# Nanobody design review: UPF0122 protein MFMK1_002037

The target is UPF0122 protein MFMK1_002037 from Bacillota, possibly a single domain of it: MLVKTTRMARLFDFYGELLTEKQQLMIELYYHHDLSLGEISDQLAVSRQAVHDNLRRTEKILQEYENKIKLISRYENITLEIIGLQNLLDEAVQDPHLKQRGKKMLDAVKEKLIP

The starting nanobody, numbered sequentially along the chain rather than by an antibody scheme, is: EVQLQASGGGLVQAGGSLRLSCAASGSISRVLVMAWYRQSPGKERELVAKSYREWTVYADSVKGRFTISNDAAKNTVDLQMNSLKPEDTAVYYCNALAVKIILGDITTSDVWGQGTQVTVSS

Predicted structure:
Amino acid sequence: MLVKTTRMARLFDFYGELLTEKQQLMIELYYHHDLSLGEISDQLAVSRQAVHDNLRRTEKILQEYENKIKLISRYENITLEIIGLQNLLDEAVQDPHLKQRGKKMLDAVKEKLIP
Amino acid sequence: EVQLQASGGGLVQAGGSLRLSCAASGSISRVLVMAWYRQSPGKERELVAKSYREWTVYADSVKGRFTISNDAAKNTVDLQMNSLKPEDTAVYYCNALAVKIILGDITTSDVWGQGTQVTVSS
């Protein structure tokens, strides 16, 4: 049985651009628009089984992308490093201007990690 | 939840040494940064030492006398305090920045241990 999960929504957020337009449409309707399989079936004029099978295949593809590319894992690891450095920066730099400037630079790096 | 247990405080003569230990336990969260703070009567809590990976920061008043070190195998952070002065008398607190990661969502929390008294007599 196909079950909506936070994991699959996150995989789609990171890897959705690598999917075909058809795959993106179905998974977007399911995860972002919260449509049921029946609602998707009606909207796209395909069987419920075809919707289920497409979403299932797409979920496997997304999982395989993370298994090989590890984009989410890398994002998490880099974000942890930035958080640790920001925490240390509060104590390592005494000049308030330099401290604020360093924090802004690290925040800018964090923003570049968001897909 | 991460829990912190501090130990090693006590009474010592000026010029002596003590070693404080802080053990982190519990929960699926990660401990990212560990630190020691202290609070003397009538004063605000102040940083003594902070450790992140191989990097350390020390308060100027303890630099050269105190050493913070990690033991990843025991999940502990220690504070070696040498050449103790009466001014080092304080309650010492272990602190951790803990992180919880759920599928790319990262949240942080500040965790404090119970204080341990260090008293340095003349």

Every structure and binding outcome here is a computed prediction, and nothing has been measured.

## 1. L32F+I106V

L32F+I106V is computed to be strongly unfavorable against the parent, which is the starting design. In the parent, CDR1 residue L32 rests on target L80, I83 and G84, and CDR3 residue I106 lies against target E76 and T79. One edit adds bulk against this helix and the other trims it. The variant has no reliable pose, so neither effect can be traced, and the parent stays.

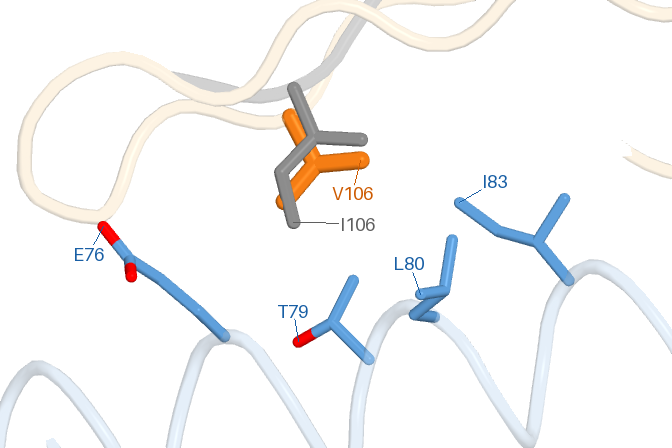
Binder edit I106V near target E76, T79, L80 and I83, with the old side chain gray, the new one orange and target residues blue, as in all close-ups. In every panel, a dashed line is a polar contact in that particular model; a bond that most other predictions lack is treated as absent in the text.

## 2. Y52H+G104P

The Y52H+G104P variant ranks worse and is dropped. In CDR2, H52 keeps the tyrosine's hydrogen bond to target E81 and its packing on G84, while trading L85 for L88. In CDR3, G104 has a backbone hydrogen bond to target E76, whereas P104 makes no lasting contact. Proline lacks an amide hydrogen and restricts the backbone, which may explain both that loss and binder I106 slipping off target E76.

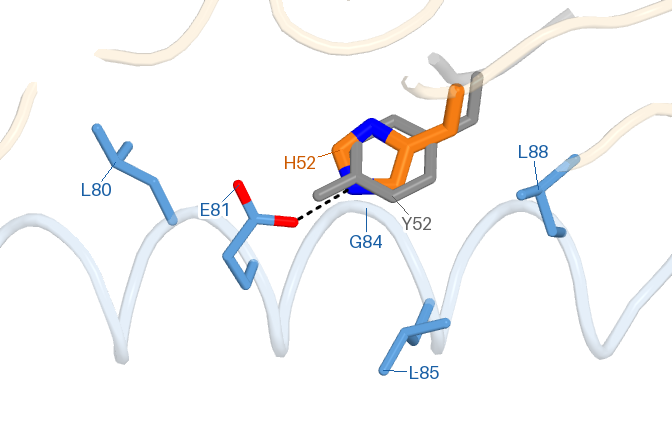
Binder edit Y52H with target L80, E81, G84, L85 and L88.

## 3. L32S+V57F

Predicted affinity falls sharply with L32S+V57F, and the parent stays. Serine removes most of the nonpolar side chain that covers target L80, I83 and G84. Phenylalanine puts a large ring where CDR2 residue V57 meets target L88, E91 and A92. Lost packing or crowding could be responsible, but the complex is too uncertain to tell.

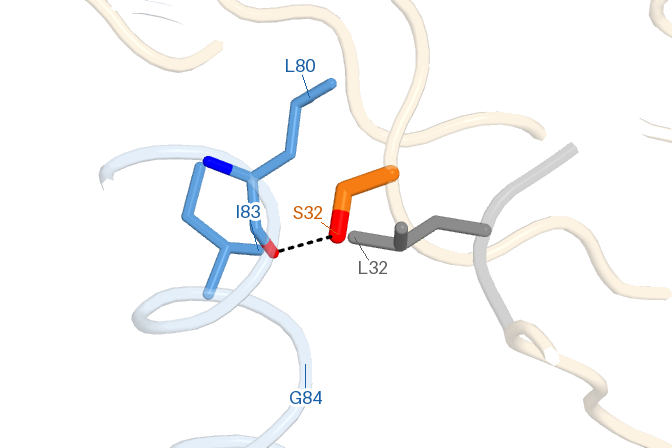
Binder edit L32S with target L80, I83 and G84.

## 4. Y52W+I106L

Y52W+I106L is predicted to be tolerated, with no clear gain, and is not kept. W52 packs on target E81, G84 and L85 but gives up the hydrogen bond to E81. Binder L106 retains target E76 and T79 and also reaches L80 and I83. The wider packing may offset the lost bond, or both may matter little.

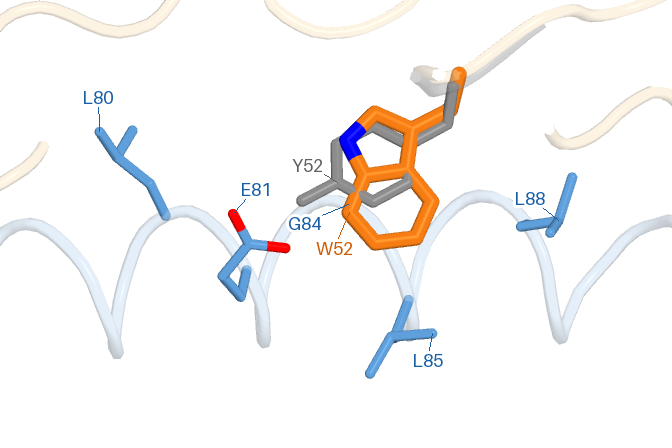
Binder edit Y52W with target L80, E81, G84, L85 and L88.

## 5. K50S+I106L

With K50S+I106L, predicted affinity is essentially unchanged, so the parent stays. CDR2 residue K50 forms a salt bridge with target E91, hydrogen-bonds to N87 and packs on L88. The shorter S50 offers only a hydrogen bond to E91, while binder L106 again extends to target L80 and I83. The salt bridge seems dispensable here, although the leucine could be compensating.

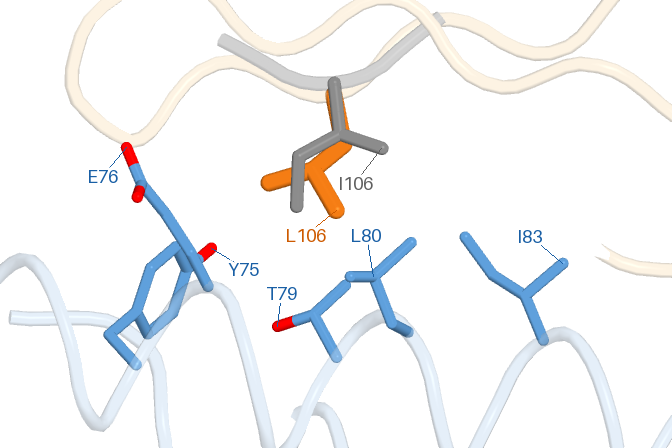
Binder edit I106L with target Y75, E76, T79, L80 and I83.

## 6. L32F+R53Q

L32F+R53Q is computed to be unfavorable and is set aside. Binder F32 meets the same target residues as the leucine, so its extra bulk reaches nothing new. In CDR2, Q53 replaces the arginine's salt bridge to target E81 with a neutral hydrogen bond. Binder Y52 also loses target L85, and binder L97 loses target N87. Either the missing charge or a shift caused by the ring could account for the decline.

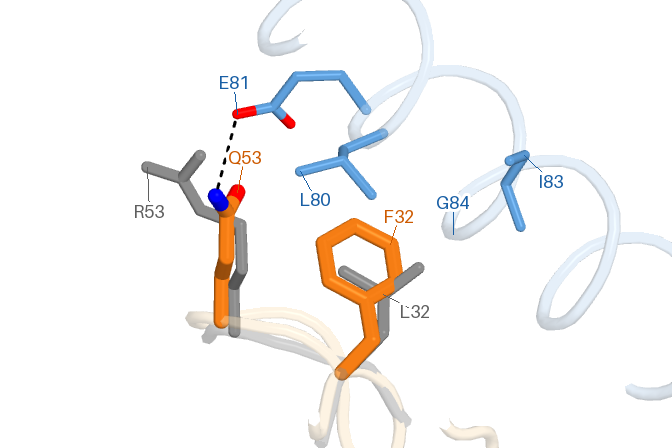
Binder edits L32F and R53Q with target L80, E81, I83 and G84.

## 7. R53F+L103P

The R53F+L103P variant ranks far worse and is discarded. Phenylalanine cannot supply the charge that binder R53 pairs with target E81. Proline constrains CDR3 where L103 packs on target T6 and R7 and makes a backbone hydrogen bond to R10. Separate parts of the interface change together, and no dependable pose emerges to show which matters more.

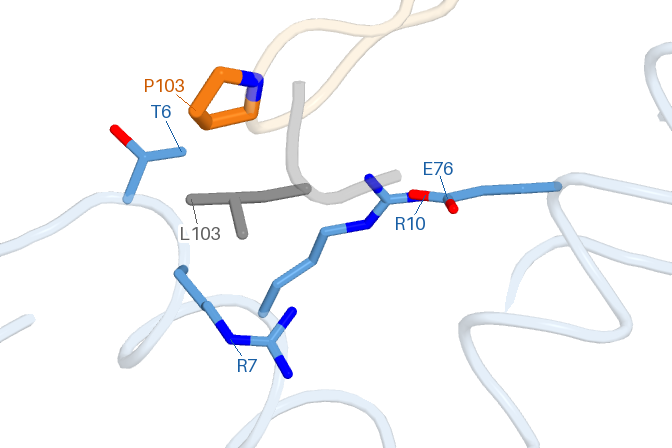
Binder edit L103P with target T6, R7, R10 and E76.

## 8. L32F+G104D

L32F+G104D is predicted to be severely damaging, and the parent stays. The model cannot place this variant with confidence. Besides the ring at binder position 32, it introduces a carboxylate where the backbone of binder G104 bonds to target E76. Repulsion from that glutamate and loss of glycine's backbone freedom are plausible costs, though neither is separable from L32F.

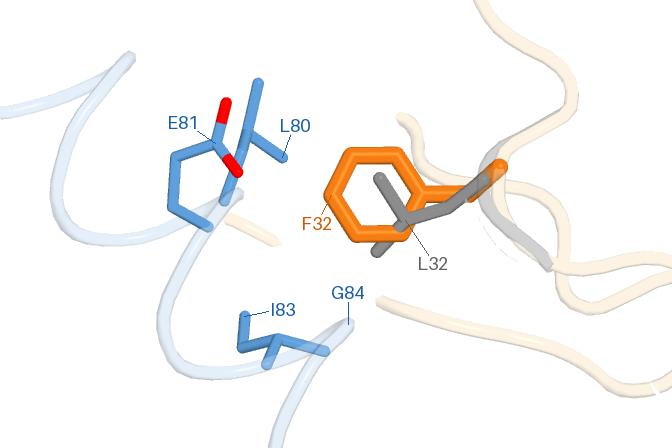
Binder edit L32F with target L80, E81, I83 and G84.

## 9. L97F+I101L

Predicted affinity falls for L97F+I101L, which is not kept. In CDR3, F97 adds target I83 to the leucine's contact with N87, while L101 keeps target L80 but lets go of E76. Binder I106 also leaves target E76 and picks up I83, which binder T108 loses. The loop appears to rearrange, and thinner coverage of E76 may outweigh the new packing.

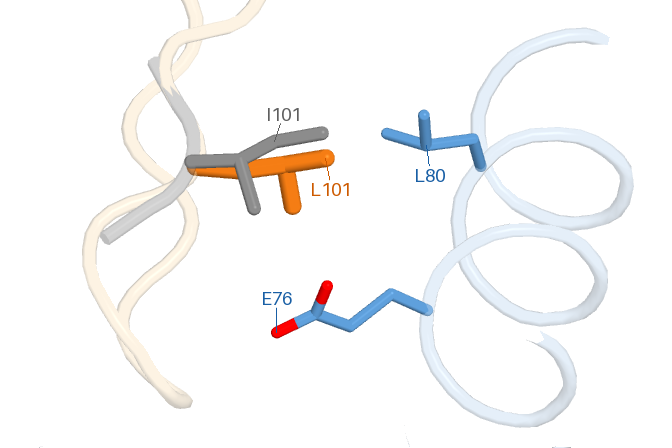
Binder edit I101L with target E76 and L80.

## 10. L32K+Y52L

L32K+Y52L ranks far below the parent and is dropped. Lysine brings a charge to the nonpolar patch at target L80, I83 and G84, while leucine removes the ring and hydroxyl that binder Y52 presents to target E81, G84 and L85. Burying that charge could be costly, but without a trustworthy pose this remains an inference.

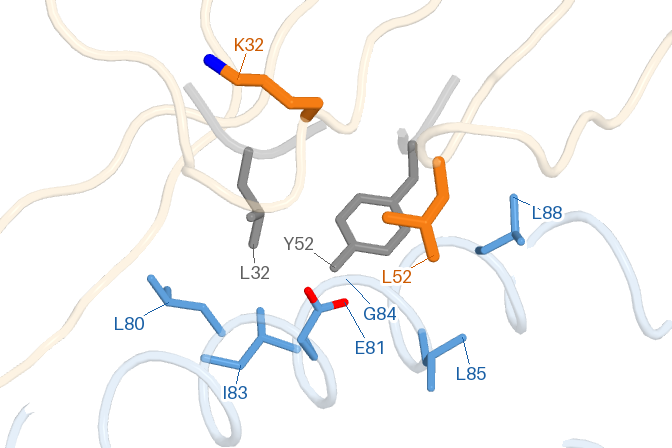
Binder edits Y52L and L32K with target L80, E81, I83, G84, L85 and L88.

## 11. Y52F+L97Y

Y52F+L97Y is computed to be neutral, leaving the parent in place. Binder F52 packs on target E81, G84 and L85 without the hydrogen bond, further suggesting that the hydroxyl is optional. Binder Y97 covers target I83 as well as N87, and binder K50 gains a hydrogen bond to the N87 backbone. A ring can therefore fit at position 97, though with no evident benefit.

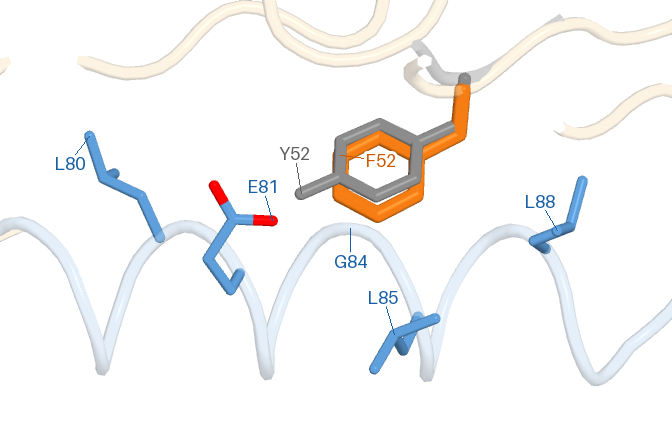
Binder edit Y52F with target L80, E81, G84, L85 and L88.

## 12. V33L+I106L

Predicted affinity drops steeply with V33L+I106L, and the parent stays. No convincing complex is modelled. Because I106L appears in the tolerated variants 4 and 5, suspicion falls on V33L. This CDR1 valine packs against target N87, and a longer side chain may not fit there or may disturb the nanobody's own packing.

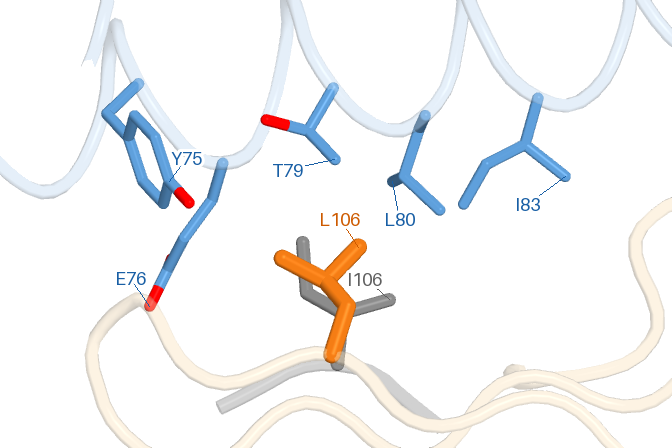
Binder edit I106L with target Y75, E76, T79, L80 and I83.

## 13. L32F+L103E

L32F+L103E ranks worse and is not carried forward. Binder F32 now touches only target L80, losing I83 and G84. Binder E103 keeps target T6 but loses the packing on R7 and the backbone bond to R10. Despite these nearby arginines, the glutamate forms no salt bridge, so complementary charge seems a poor substitute for packing here. L32F may share the cost.

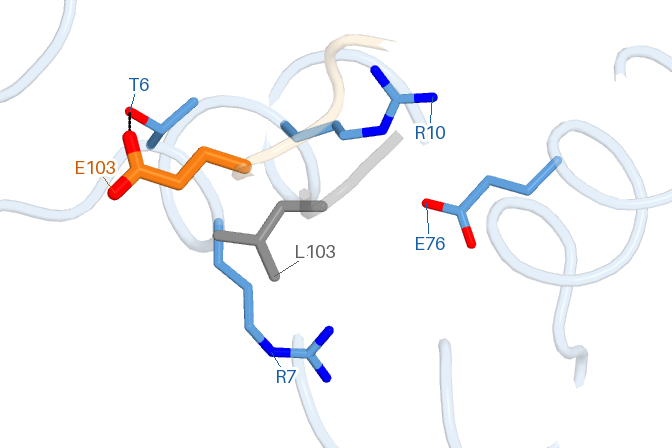
Binder edit L103E with target T6, R7, R10 and E76.

## 14. Y52V+L103F

Predicted affinity rises with Y52V+L103F, which becomes the parent. Binder F103 gives up target T6 and the backbone bond to R10, but packs against R7, R10, L11, E66 and I72. The ring appears to fill a pocket lined by nonpolar residues and the aliphatic stems of charged ones. Binder V52 keeps only target G84, and binder K50 and V57 lose target L88. Since the CDR2 contacts shrink, L103F is the likelier source of the gain, although it is not tested alone.

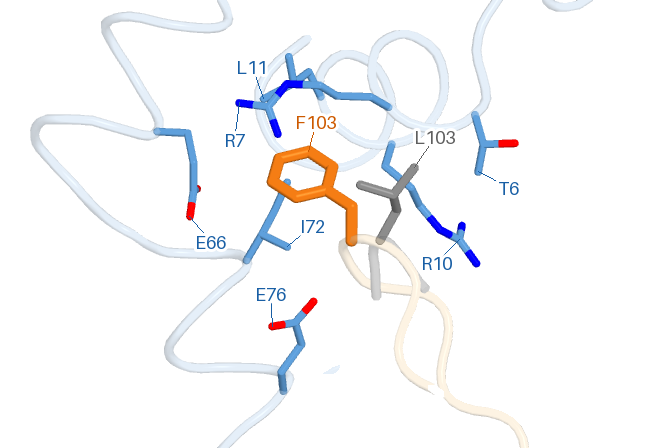
Binder edit L103F with target T6, R7, R10, L11, E66, I72 and E76.

## 15. F103Y+D105G

Against the new parent, F103Y+D105G is computed to be unfavorable and is dropped. Binder Y103 stays on target R7, R10, L11 and I72 but loses E66. CDR3 residue D105 has a salt bridge to target R10 in this parent, and G105 only grazes that arginine. The hydroxyl may suit the pocket poorly, or glycine may leave R10 uncovered and the loop too mobile.

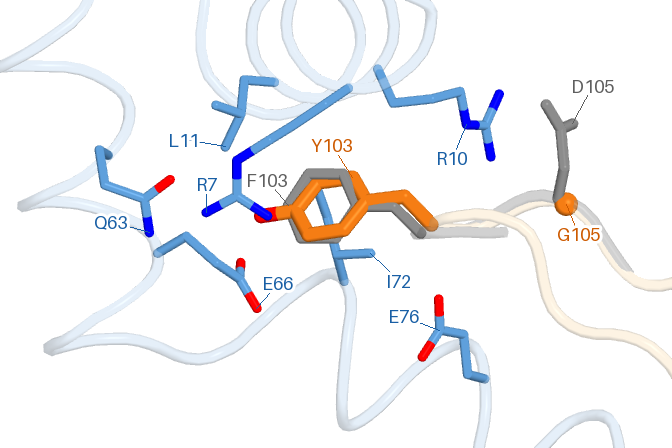
Binder edits F103Y and D105G with target R7, R10, L11, Q63, E66, I72 and E76.

## 16. L97K+I101K

L97K+I101K is predicted to be highly damaging, so the parent stays. Binder L97 now has only marginal contact with target I83 and N87, whereas binder I101 packs on target E76 and L80. A lysine at 101 might seem to complement E76, but it also places charge beside L80. The pose is unresolved, and either lysine could be responsible.

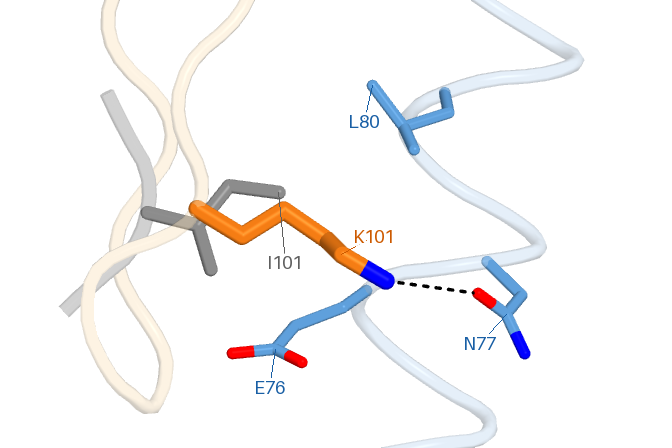
Binder edit I101K with target E76, N77 and L80.

## 17. R53K+I101V

R53K+I101V ranks level with the parent and is not adopted. Binder K53 preserves the salt bridge to target E81 and packs against it, and binder V101 still reaches target E76 and L80. Retaining the positive charge at 53 and the beta-branched nonpolar shape at 101 appears sufficient.

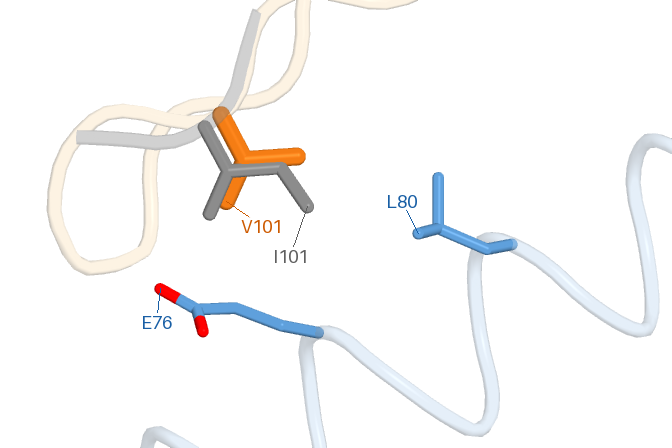
Binder edit I101V with target E76 and L80.

## 18. R30Q+D105Y

R30Q+D105Y is computed to be favorable and becomes the parent. Binder Y105 replaces the salt bridge to target R10 with packing, plausibly because an aromatic face lies well against arginine and costs less to desolvate than aspartate. In CDR1, Q30 only brushes target L80, on which R30 packs, and binder L32 loses L80 too. The contacts point toward D105Y, but removing a charge beside L80 could also help.

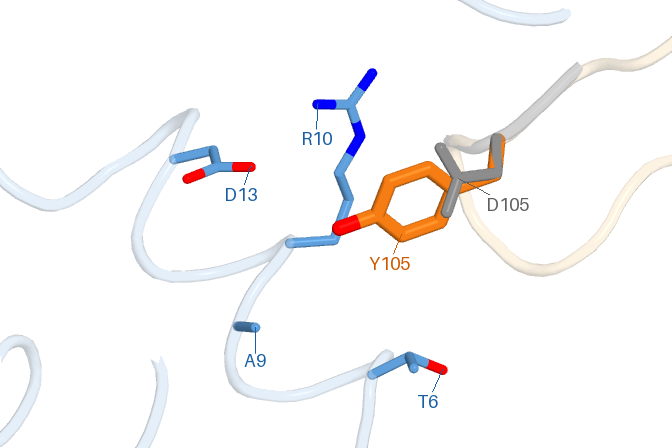
Binder edit D105Y with target T6, A9, R10 and D13.

## 19. K50I+R53K

K50I+R53K ranks far worse, with no credible pose, and is discarded. R53K is tolerated in variant 17, which makes K50I the likelier cause. Isoleucine can reproduce neither the lysine's hydrogen bond to target N87 nor its salt bridge to E91. Serine is tolerated in variant 5, on an earlier parent, so the need may be for polarity rather than charge.

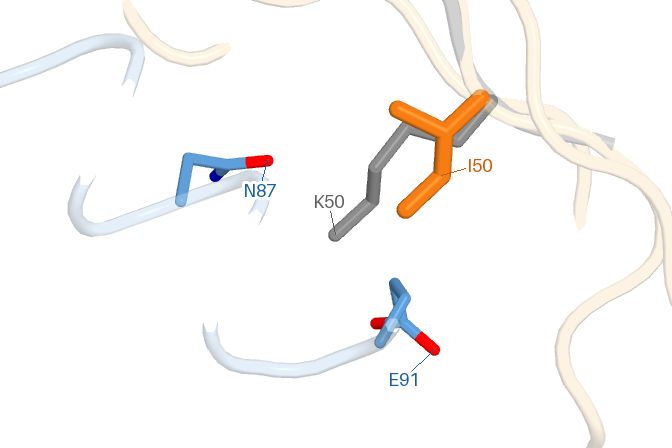
Binder edit K50I, with the variant laid onto the earlier design's pose, beside target N87 and E91.

## The resulting design

The best design is variant 18, which carries R30Q+Y52V+L103F+D105Y. It ranks far better than the start, and its predicted interface is moderately confident.

Its sequence is: EVQLQASGGGLVQAGGSLRLSCAASGSISQVLVMAWYRQSPGKERELVAKSVREWTVYADSVKGRFTISNDAAKNTVDLQMNSLKPEDTAVYYCNALAVKIIFGYITTSDVWGQGTQVTVSS

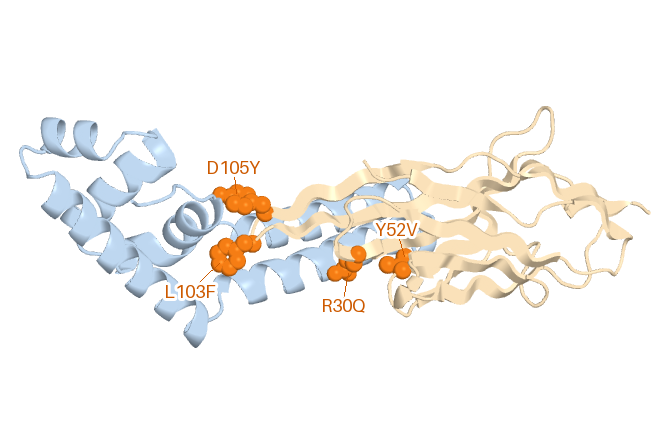
The final complex, with the target pale blue, the binder pale orange and side chains that differ from the start as orange spheres.

## What the predictions favor

Edits are only tested in pairs, so preferences at single positions are inferences. The clearest opportunity lies around target R10, where the predictions favor aromatic packing from CDR3. Binder F103 occupies the pocket formed by target R7, R10, L11, E66 and I72, and binder Y105 lies against R10. Between them, G104 makes backbone hydrogen bonds to target R10 and E76. Variants with proline or an acidic residue at 103 or 104 all rank worse.

Along target E76 to G84, the predictions favor aliphatic side chains of moderate size at binder positions 32, 99, 101 and 106. Valine is tolerated at 101 and leucine at 106. Every variant that replaces L32 ranks worse, as does the one with lysines at 97 and 101.

Target E81 appears to prefer arginine or lysine at binder position 53, while position 52 accepts either valine or an aromatic ring over target G84. Further along, binder V33 packs on target N87, binder W55 on target L88, and binder V57 and framework residue L47 on target E91. Here the predictions favor keeping position 33 small and position 50 polar, and they argue against a nonpolar replacement facing target N87 and E91.